Side-chain swaps in a nanobody against an EfeO-type cupredoxin-like protein

The target was an EfeO-type cupredoxin-like domain-containing protein from Brucellaceae.

Target sequence: MRYVQAVTILAGLLIISVPAKAKTIEITVEKLAFSPQNIEANVGDVIEWNNKDPMQHTATVKGGWDILLPPRKVTRQVLKSPEAVKFYCRFHPDMIGMLTVKP

Starting nanobody, numbered sequentially rather than by an antibody scheme: QVQLQESGGGLVQPGGSLRLSCAASGFTFSDNEMNWVRQAPEKGLEWVSAIDAEENRGYYKDSVKGRFTVSRDNAKNTLYLQMNSLKPEDAAQYYCAKPDTDRPSGGEYRGQGTQVTVSS

Predicted complex (target, then binder):
């Protein structure tokens, strides 16, 4: 007596996921102020620092990143890590804001 | 080499006036925005005023707006701060400052400062 086993091959469906598009978050720098002052973001988001002032600014985290913001230009920053930080301008120390970056 | 020298500080009564000067050298003064900052005893550095290079427009901390006027004379490489209606809370060491934009993490250049004292 012969045993015959049928082998069933299941073809799997490949689901091609579309990569989630990173959000772009604009922070305006005008009249020596950041607007908005409190920002929530996720890792992979991009900040566009829009310096509308005719003077240099920075967006600086003490002990962390430091971004020069040339007059009347947009500067881009890719958010690479989770963090919750205060940022300020090195040239105008009363210019402050808060950034929270979630995974 | 960037050099900044502040002068014109002194002792005044409340409501009095002083004019501060800042002599600048070692850079193209007319191409650079300039700042006034101050420090009271046991306090941090406080921004007071700025003047841009493009339009010579003055910018002011709210507490000094309407009382202080920043100006510059590009022919003399000199920054000024006219301080009117002085209050006791304005007493501080005053510095002119030039942003260091030549280096990505540069700070600012300041002189030795000039003392403003407001006594009742």
């Amino acid at each position: 007596m012969r045993y015959v086993q049928a082998v069933t091959i299941l073809a799997g469906l490949l689901i091609i996921s579309v990569p989630a598009k990173a959000k772009t978050i604009e922070i305006t720098v005008e009249k020596l102020a950041f607007s908005p002052q409190n920002i929530e973001a996720n890792v992979g988001d991009v900040i566009e620092w829009n310096n509308k002032d005719p003077m240099q600014h920075t967006a600086t985290v003490k002990g962390g990143w430091d971004i020069l913001l040339p007059p009347r230009k947009v500067t881009r920053q890719v958010l690479k890590s989770p963090e919750a930080v205060k940022f300020y301008c090195r040239f105008h120390p009363d210019m402050i804001g808060m950034l929270t970056v979630k995974p | 080499q960037v050099q900044l020298q502040e002068s014109g500080g002194g002792l005044v009564q409340p409501g009095g006036s002083l004019r501060l000067s800042c002599a600048a050298s070692g850079f193209t003064f007319s191409d650079n925005e300039m700042n006034w900052v101050r420090q009271a005893p046991e306090k941090g550095l406080e921004w007071v005023s700025a003047i841009d290079a493009e339009e010579n427009r003055g910018y002011y901390k709210d507490s000094v707006k309407g009382r202080f006027t920043v100006s510059r004379d590009n022919a003399k490489n000199t920054l000024y701060l006219q301080m009117n209606s002085l209050k006791p809370e304005d007493a501080a060491q005053y510095y002119c400052a030039k942003p260091d934009t030549d280096r990505p993490s540069g700070g600012e250049y300041r002189g030795q400062g000039t003392q403003v004292t407001v006594s009742s």

All structures and binding effects described here were predicted by computation, and none was measured.

Round 1. The swaps Asp52Trp in CDR2 and Asp100Gln in CDR3 removed two acids from the nanobody. Asp52 had rested against target Pro54, while Asp100 had only grazed target Phe91. The variant ranked worse than the starting design. It could not be placed reliably on the target, so no contacts explained the loss, although tryptophan may have been too bulky for its position.

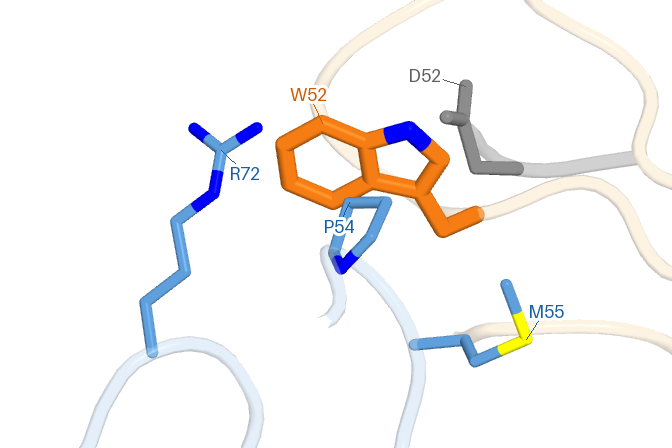
Asp52Trp beside target Pro54, Met55 and Arg72, with the old side chain in gray, the new one in orange and target residues in blue. Here and below, any dashes link polar atoms that lie close in one sampled model; the text counts only contacts that most of the models share.

Round 2. Asp100Phe and Pro104Trp put aromatic rings into CDR3, where the old residues had lightly touched target Phe91 and Asp66, respectively. Computed binding went down, and the starting design was retained. The modelled arrangement was uncertain. Because proline restrains a backbone, its removal may have altered the loop, but neither swap was tested alone.

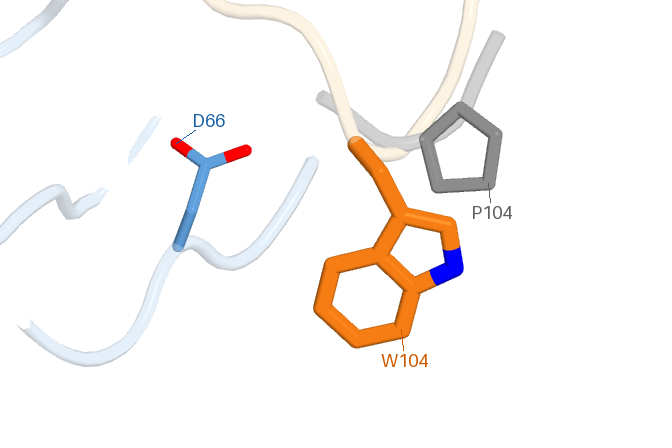
Pro104Trp near target Asp66, with the variant laid onto the earlier design's pose.

Round 3. Glu33Met in CDR1 was paired with Pro99Trp in CDR3. Glu33 had lain against target Met55 and Gln56 and hydrogen-bonded to the latter's backbone, while Pro99 had sat against target Phe91. The modelled interaction became much weaker, and no dependable structure emerged. Methionine is a poor substitute for a carboxylate as a hydrogen-bond acceptor, and tryptophan needs far more room than proline, so either could have been responsible.

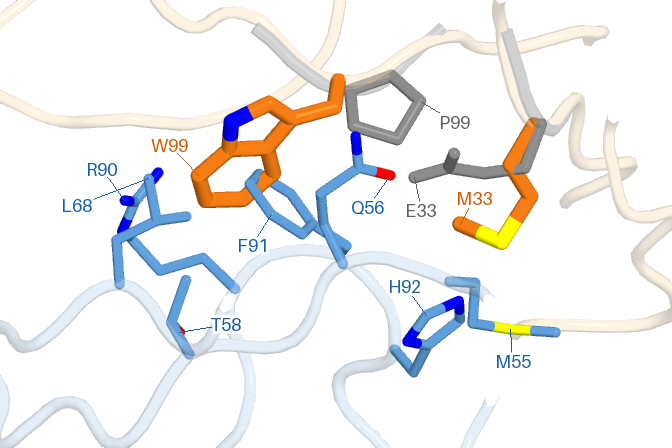
Glu33Met and Pro99Trp superimposed on the earlier design's pose, near target Met55, Gln56, Phe91 and His92.

Round 4. Glu108Tyr changed a CDR3 residue that had made only glancing contact with target Phe91. Computed binding rose sharply, and this became the best design so far. The tyrosine packed against Phe91 and hydrogen-bonded to its backbone, while nanobody Glu33 gained a hydrogen bond to target His92. Tyrosine probably suited the site because it offered both a ring for the nonpolar side chain and a hydroxyl for the main chain.

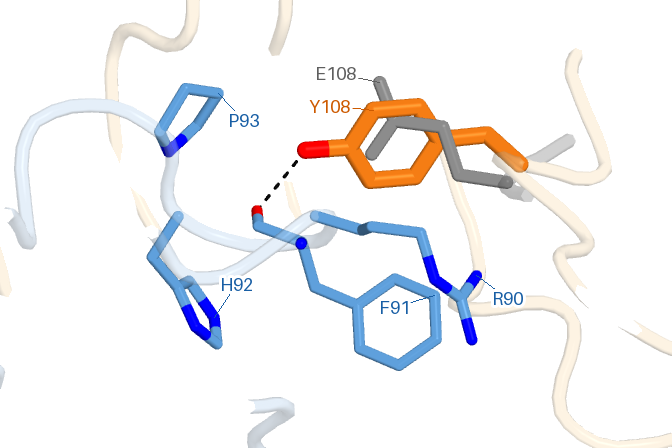
Glu108Tyr beside target Arg90, Phe91, His92 and Pro93.

Round 5. Glu54His in CDR2 accompanied Tyr108Gln. Nanobody Glu54 had touched target Pro54 and formed a salt bridge with target Arg72, and Tyr108 had engaged target Phe91. The pair ranked far worse than the best design so far. His54 made no lasting contact, and Gln108 still met Phe91 but lacked the hydrogen bond. Both losses plausibly contributed, outweighing added contact between nanobody Glu33 and target Gln56.

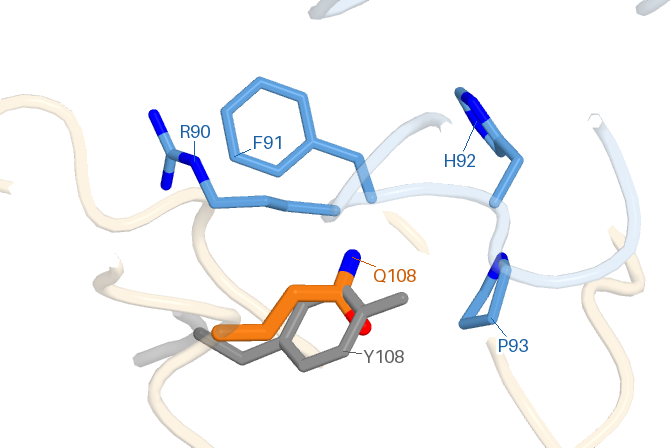
Tyr108Gln next to the target segment from Arg90 to Pro93.

Round 6. Tyr108Phe removed only the hydroxyl from the ring that had lain against target Phe91 and bonded to its backbone. The variant was expected to be a weaker binder, so tyrosine stayed. Phenylalanine preserved the packing, but the backbone hydrogen bond disappeared, as did the bond from nanobody Glu33 to target His92. This clean comparison suggested that the hydroxyl supplied something the ring alone could not.

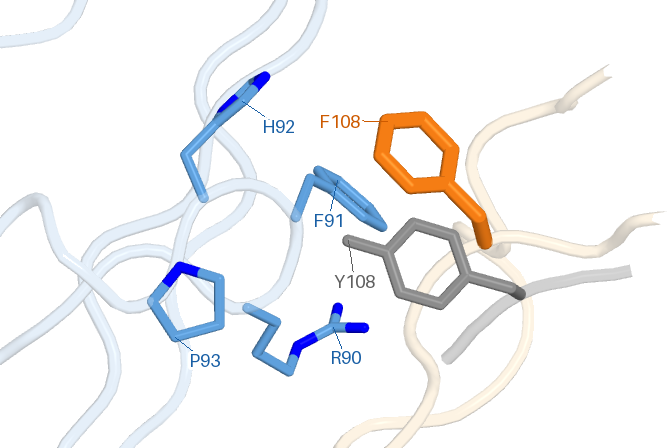
Tyr108Phe with target Phe91 and its neighbors Arg90, His92 and Pro93.

Round 7. Thr101Asn exchanged one small polar residue for another in CDR3, where threonine had fitted against target Gln56 and Phe91. Computed binding fell steeply. Asn101 kept the contact with Gln56 but lost Phe91, and nanobody Glu33 lost its hydrogen bond to the Gln56 backbone. Threonine's branched shape and methyl group probably provided a nonpolar surface for the aromatic ring that an amide could not reproduce.

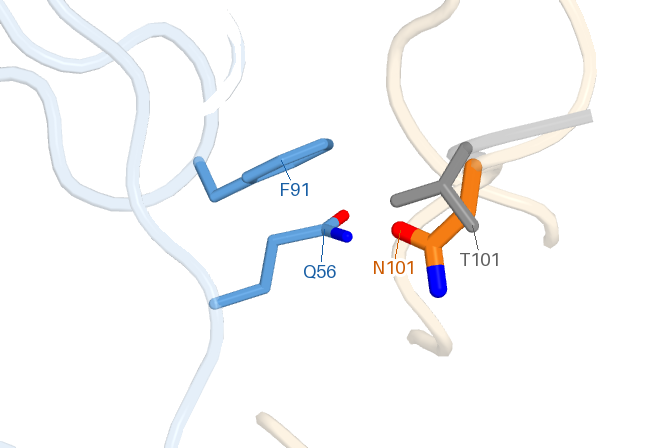
Thr101Asn beside target Gln56 and Phe91.

Round 8. Asp52Phe and Tyr108Trp enlarged two side chains. In the best design so far, Asp52 touched target Pro54 and Met55, and Tyr108 held target Phe91. The modelled interaction weakened. Phe52 additionally reached target Pro71, and Trp108 lay against Phe91 without the hydrogen bond. Nanobody Glu33 lost its bond to target His92, and nanobody Glu54 lost target Pro54 and Arg72. The added packing apparently did not repay these losses.

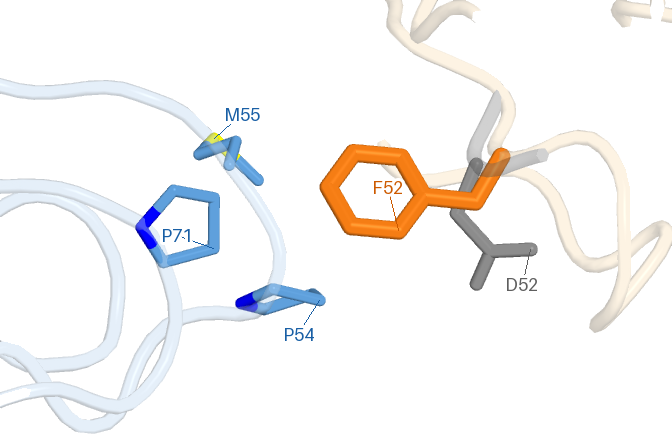
Asp52Phe near target Pro54, Met55 and Pro71, with the old binder laid onto the new pose.

Round 9. Ser105Tyr and Tyr108Ile both fell in CDR3. Ser105 had brushed target Asp66 and Arg90, whereas Tyr108 had both packed and bonded with target Phe91. This variant ranked much worse. Tyr105 reached target Thr60, Lys62 and Gly63 and hydrogen-bonded to the backbones of Gly63 and Gly64, but Ile108 kept only the packing. Nanobody Trp47 also lost target His92, and nanobody Glu54 lost target Pro54 and Arg72. The cost of removing Tyr108 may have hidden any benefit at position 105.

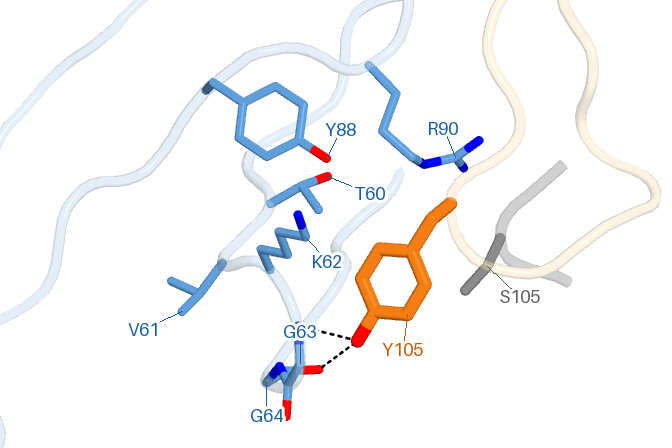
Ser105Tyr beside the target stretch from Thr60 to Gly64, with Tyr88 and Arg90.

Round 10. Pro99Thr was combined with Tyr108Glu, which restored the starting glutamate. Both outgoing residues had pressed against target Phe91. Computed binding dropped a long way, and the structure of the complex was too uncertain to read. Undoing the gain of round 4 could have accounted for much of the drop, leaving the effect of Thr99 unknown.

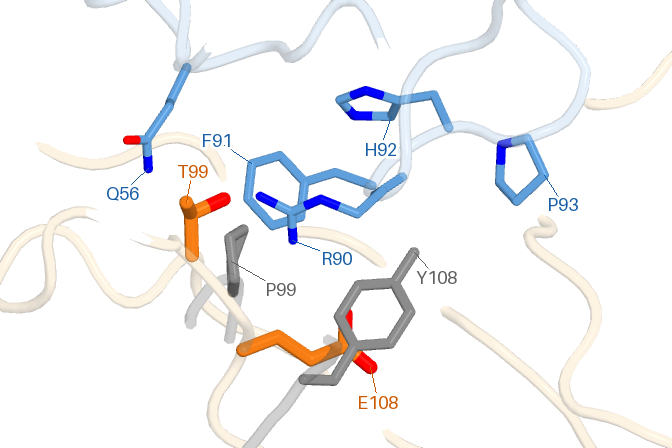
Tyr108Glu and Pro99Thr around target Gln56, Arg90, Phe91 and His92.

Round 11. Arg103Tyr replaced a CDR3 residue with no persistent target contact, while Tyr108Ile again removed the ring and hydroxyl next to target Phe91. The result was expected to be a much weaker binder, and its position on the target was unresolved. The isoleucine shared with round 9 was the likelier cause, although Tyr103 could not be judged separately.

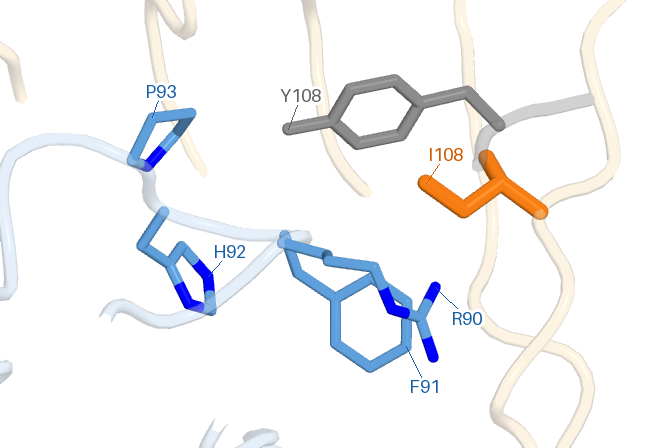
Tyr108Ile facing target Arg90, Phe91, His92 and Pro93.

Round 12. Tyr59Met put a flexible chain in place of a CDR2 ring that had covered target Leu32 and Met55. It ranked worse than the best design so far. Met59 touched target Pro54 and Met55 but no longer Leu32. Among other changes, the salt bridge from framework Lys61 to target Asp94 and the bond from nanobody Glu33 to target His92 were lost, and nanobody Arg57 approached the similarly charged target Arg72. The ring may therefore have helped set the nanobody's orientation.

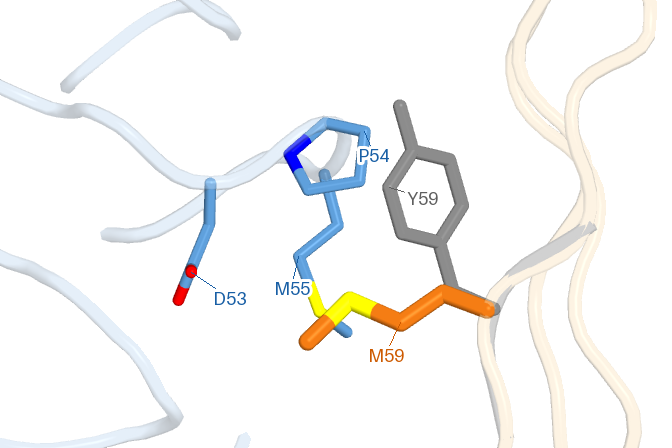
Tyr59Met near target Asp53, Pro54 and Met55, with the old binder superimposed on the new pose.

Round 13. Glu33Asp shortened one acid, and Glu54Leu made another nonpolar. Nanobody Glu33 had touched target Met55 and bonded to His92 and the Gln56 backbone, while nanobody Glu54 had met target Pro54 and paired with Arg72. The modelled interaction grew stronger, and both swaps were carried forward. Asp33 kept Met55 and the backbone bond but not His92, and Leu54 traded the salt bridge for packing across target Pro54 and Pro71. Elsewhere, nanobody Glu55 gained contact with target Pro54, the nanobody's Asp100 backbone bonded to target Arg90, and its Thr101 lost target Gln56. An aliphatic chain probably suited the two proline rings, though the gain could not be assigned to either swap.

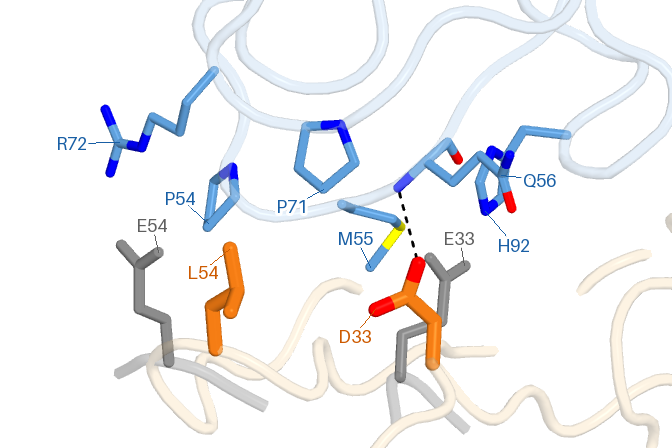
Glu33Asp and Glu54Leu among target Pro54, Met55, Gln56, Pro71, Arg72 and His92.

Round 14. Leu54Ile came with Ser105Phe. The leucine had spanned target Pro54 and Pro71, and the serine had only skimmed target Asp66 and Arg90. Computed binding went up, making this the best design so far. Ile54 retained both prolines. Phe105 spread over target Thr60, Gly64, Trp65 and Asp66, its backbone hydrogen-bonding to Asp66, and nanobody Thr101 regained target Gln56. The newly covered surface was a plausible source of the gain, but the isoleucine may also have contributed.

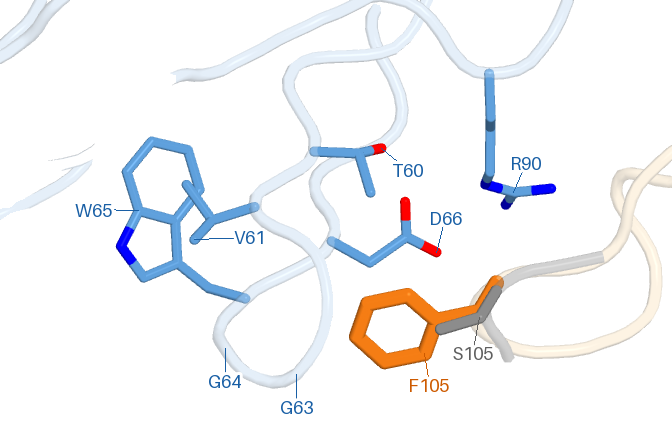
Ser105Phe beside target Thr60, Gly64, Trp65, Asp66 and Arg90.

Round 15. Asp33Ile and Pro99Phe replaced the acid that had touched target Met55 and bonded to the Gln56 backbone, and the proline next to target Phe91. The variant ranked far worse and yielded no trustworthy arrangement. As in round 3, a nonpolar residue at 33 arrived with a large ring at 99, so a lost hydrogen bond, crowding, or both could have been at fault.

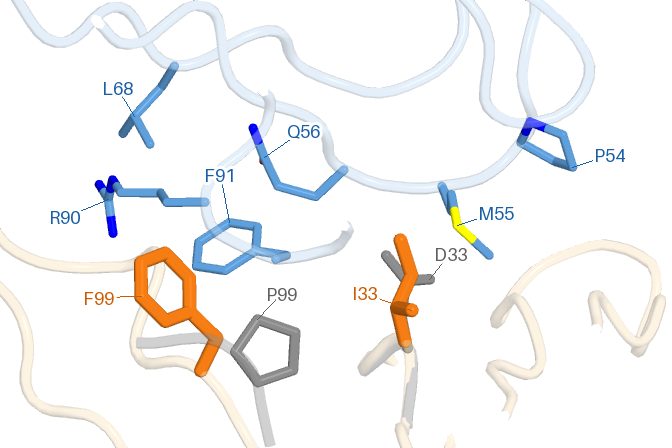
Asp33Ile and Pro99Phe laid onto the earlier design's pose, near target Met55, Gln56, Arg90 and Phe91.

Round 16. Ile54Phe put a ring where isoleucine had met target Pro54 and Pro71, and Phe105Leu removed the ring covering target Thr60, Gly64, Trp65 and Asp66. The modelled interaction weakened greatly. Phe54 made only marginal contact with the prolines, Leu105 retained just Asp66, and nanobody Thr101 lost target Gln56. Both positions remained hydrophobic, which suggested that shape mattered as well as nonpolar character.

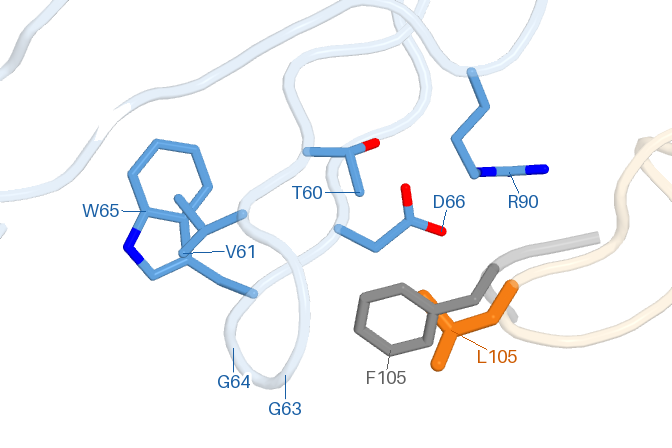
Phe105Leu with target Thr60, Gly64, Trp65 and Asp66.

Round 17. Asn35Asp added a charge in CDR1, where asparagine had hydrogen-bonded to target His92, and Asp52Gly removed the side chain lying against target Pro54 and Met55. Computed binding decreased. Asp35 maintained the hydrogen bond, but Gly52 scarcely reached the target, and nanobody Thr101 again lost target Gln56. Reduced packing or a looser CDR2 may have been the cause, although a cost from the new charge could not be excluded.

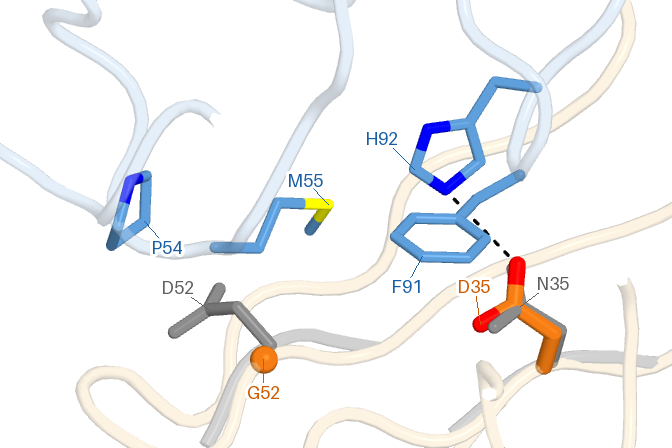
Asn35Asp and Asp52Gly near target Pro54, Met55, Phe91 and His92.

Round 18. Ala50Tyr in CDR2 was joined by Pro104Ile in CDR3. The alanine had made slight contact with target Met55 and His92, and the proline with target Asp66. The variant was expected to be a far weaker binder. No reliable placement was available to show why. Tyrosine may have overfilled a small space, or losing the proline may have disturbed the loop.

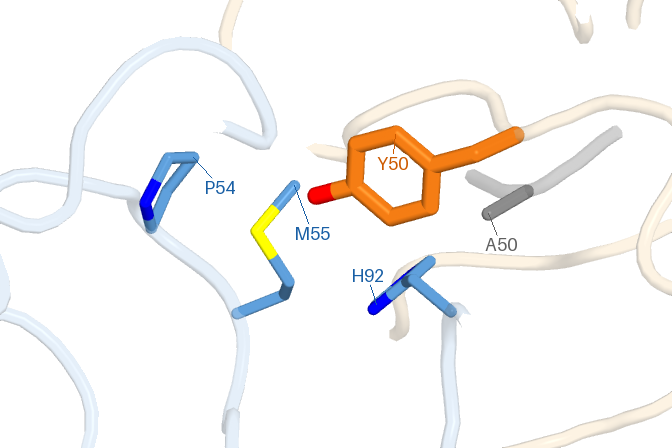
Ala50Tyr beside target Pro54, Met55 and His92.

The best design overall came from round 14. It carried Glu33Asp, Glu54Ile, Ser105Phe and Glu108Tyr, ranked far better than the starting nanobody, and had a confidently predicted interface.

Final sequence: QVQLQESGGGLVQPGGSLRLSCAASGFTFSDNDMNWVRQAPEKGLEWVSAIDAIENRGYYKDSVKGRFTVSRDNAKNTLYLQMNSLKPEDAAQYYCAKPDTDRPFGGYYRGQGTQVTVSS

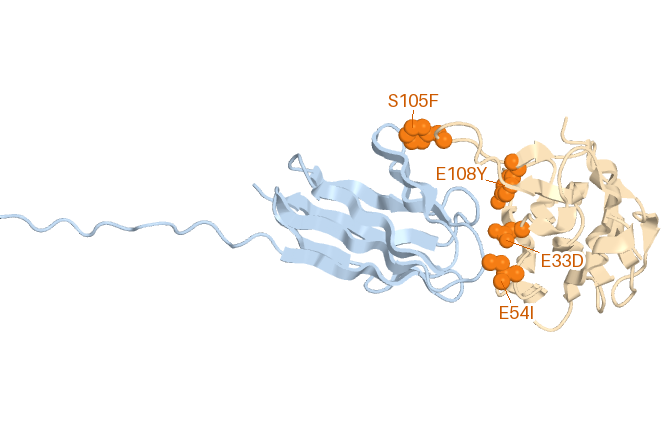
The whole final complex, with the target in pale blue, the nanobody in pale orange and the side chains that differ from the start as orange spheres.

Against this target, the predictions favored a CDR3 gathered around target Phe91. The clearest preferences were tyrosine at nanobody position 108, supplying a ring and a hydroxyl, and threonine at 101, with Pro99 completing the packing. In CDR2, tyrosine at 59 was preferred to methionine over target Leu32 and Met55. Paired swaps gave less direct support to an aromatic ring at 105 over target Thr60 and Gly64 to Asp66, a branched aliphatic chain at 54 against target Pro54 and Pro71, and a short acid at 33 bonded to the target's Gln56 backbone.

The favored interface also retained nanobody Asn35 and Trp47 at target His92, nanobody Asp52 at target Pro54 and Met55, and hydrogen bonds from the CDR3 backbone to target Arg90. Salt bridges ran from nanobody Glu55 and Lys61 to target Arg72 and Asp94, respectively, though neither was tested directly. The predictions disfavored every variant that gave up Tyr108. They also disfavored combinations that placed large rings at nanobody positions 50, 52, 54 or 99, made position 33 nonpolar, reduced 52 to glycine, or removed Pro99 or Pro104.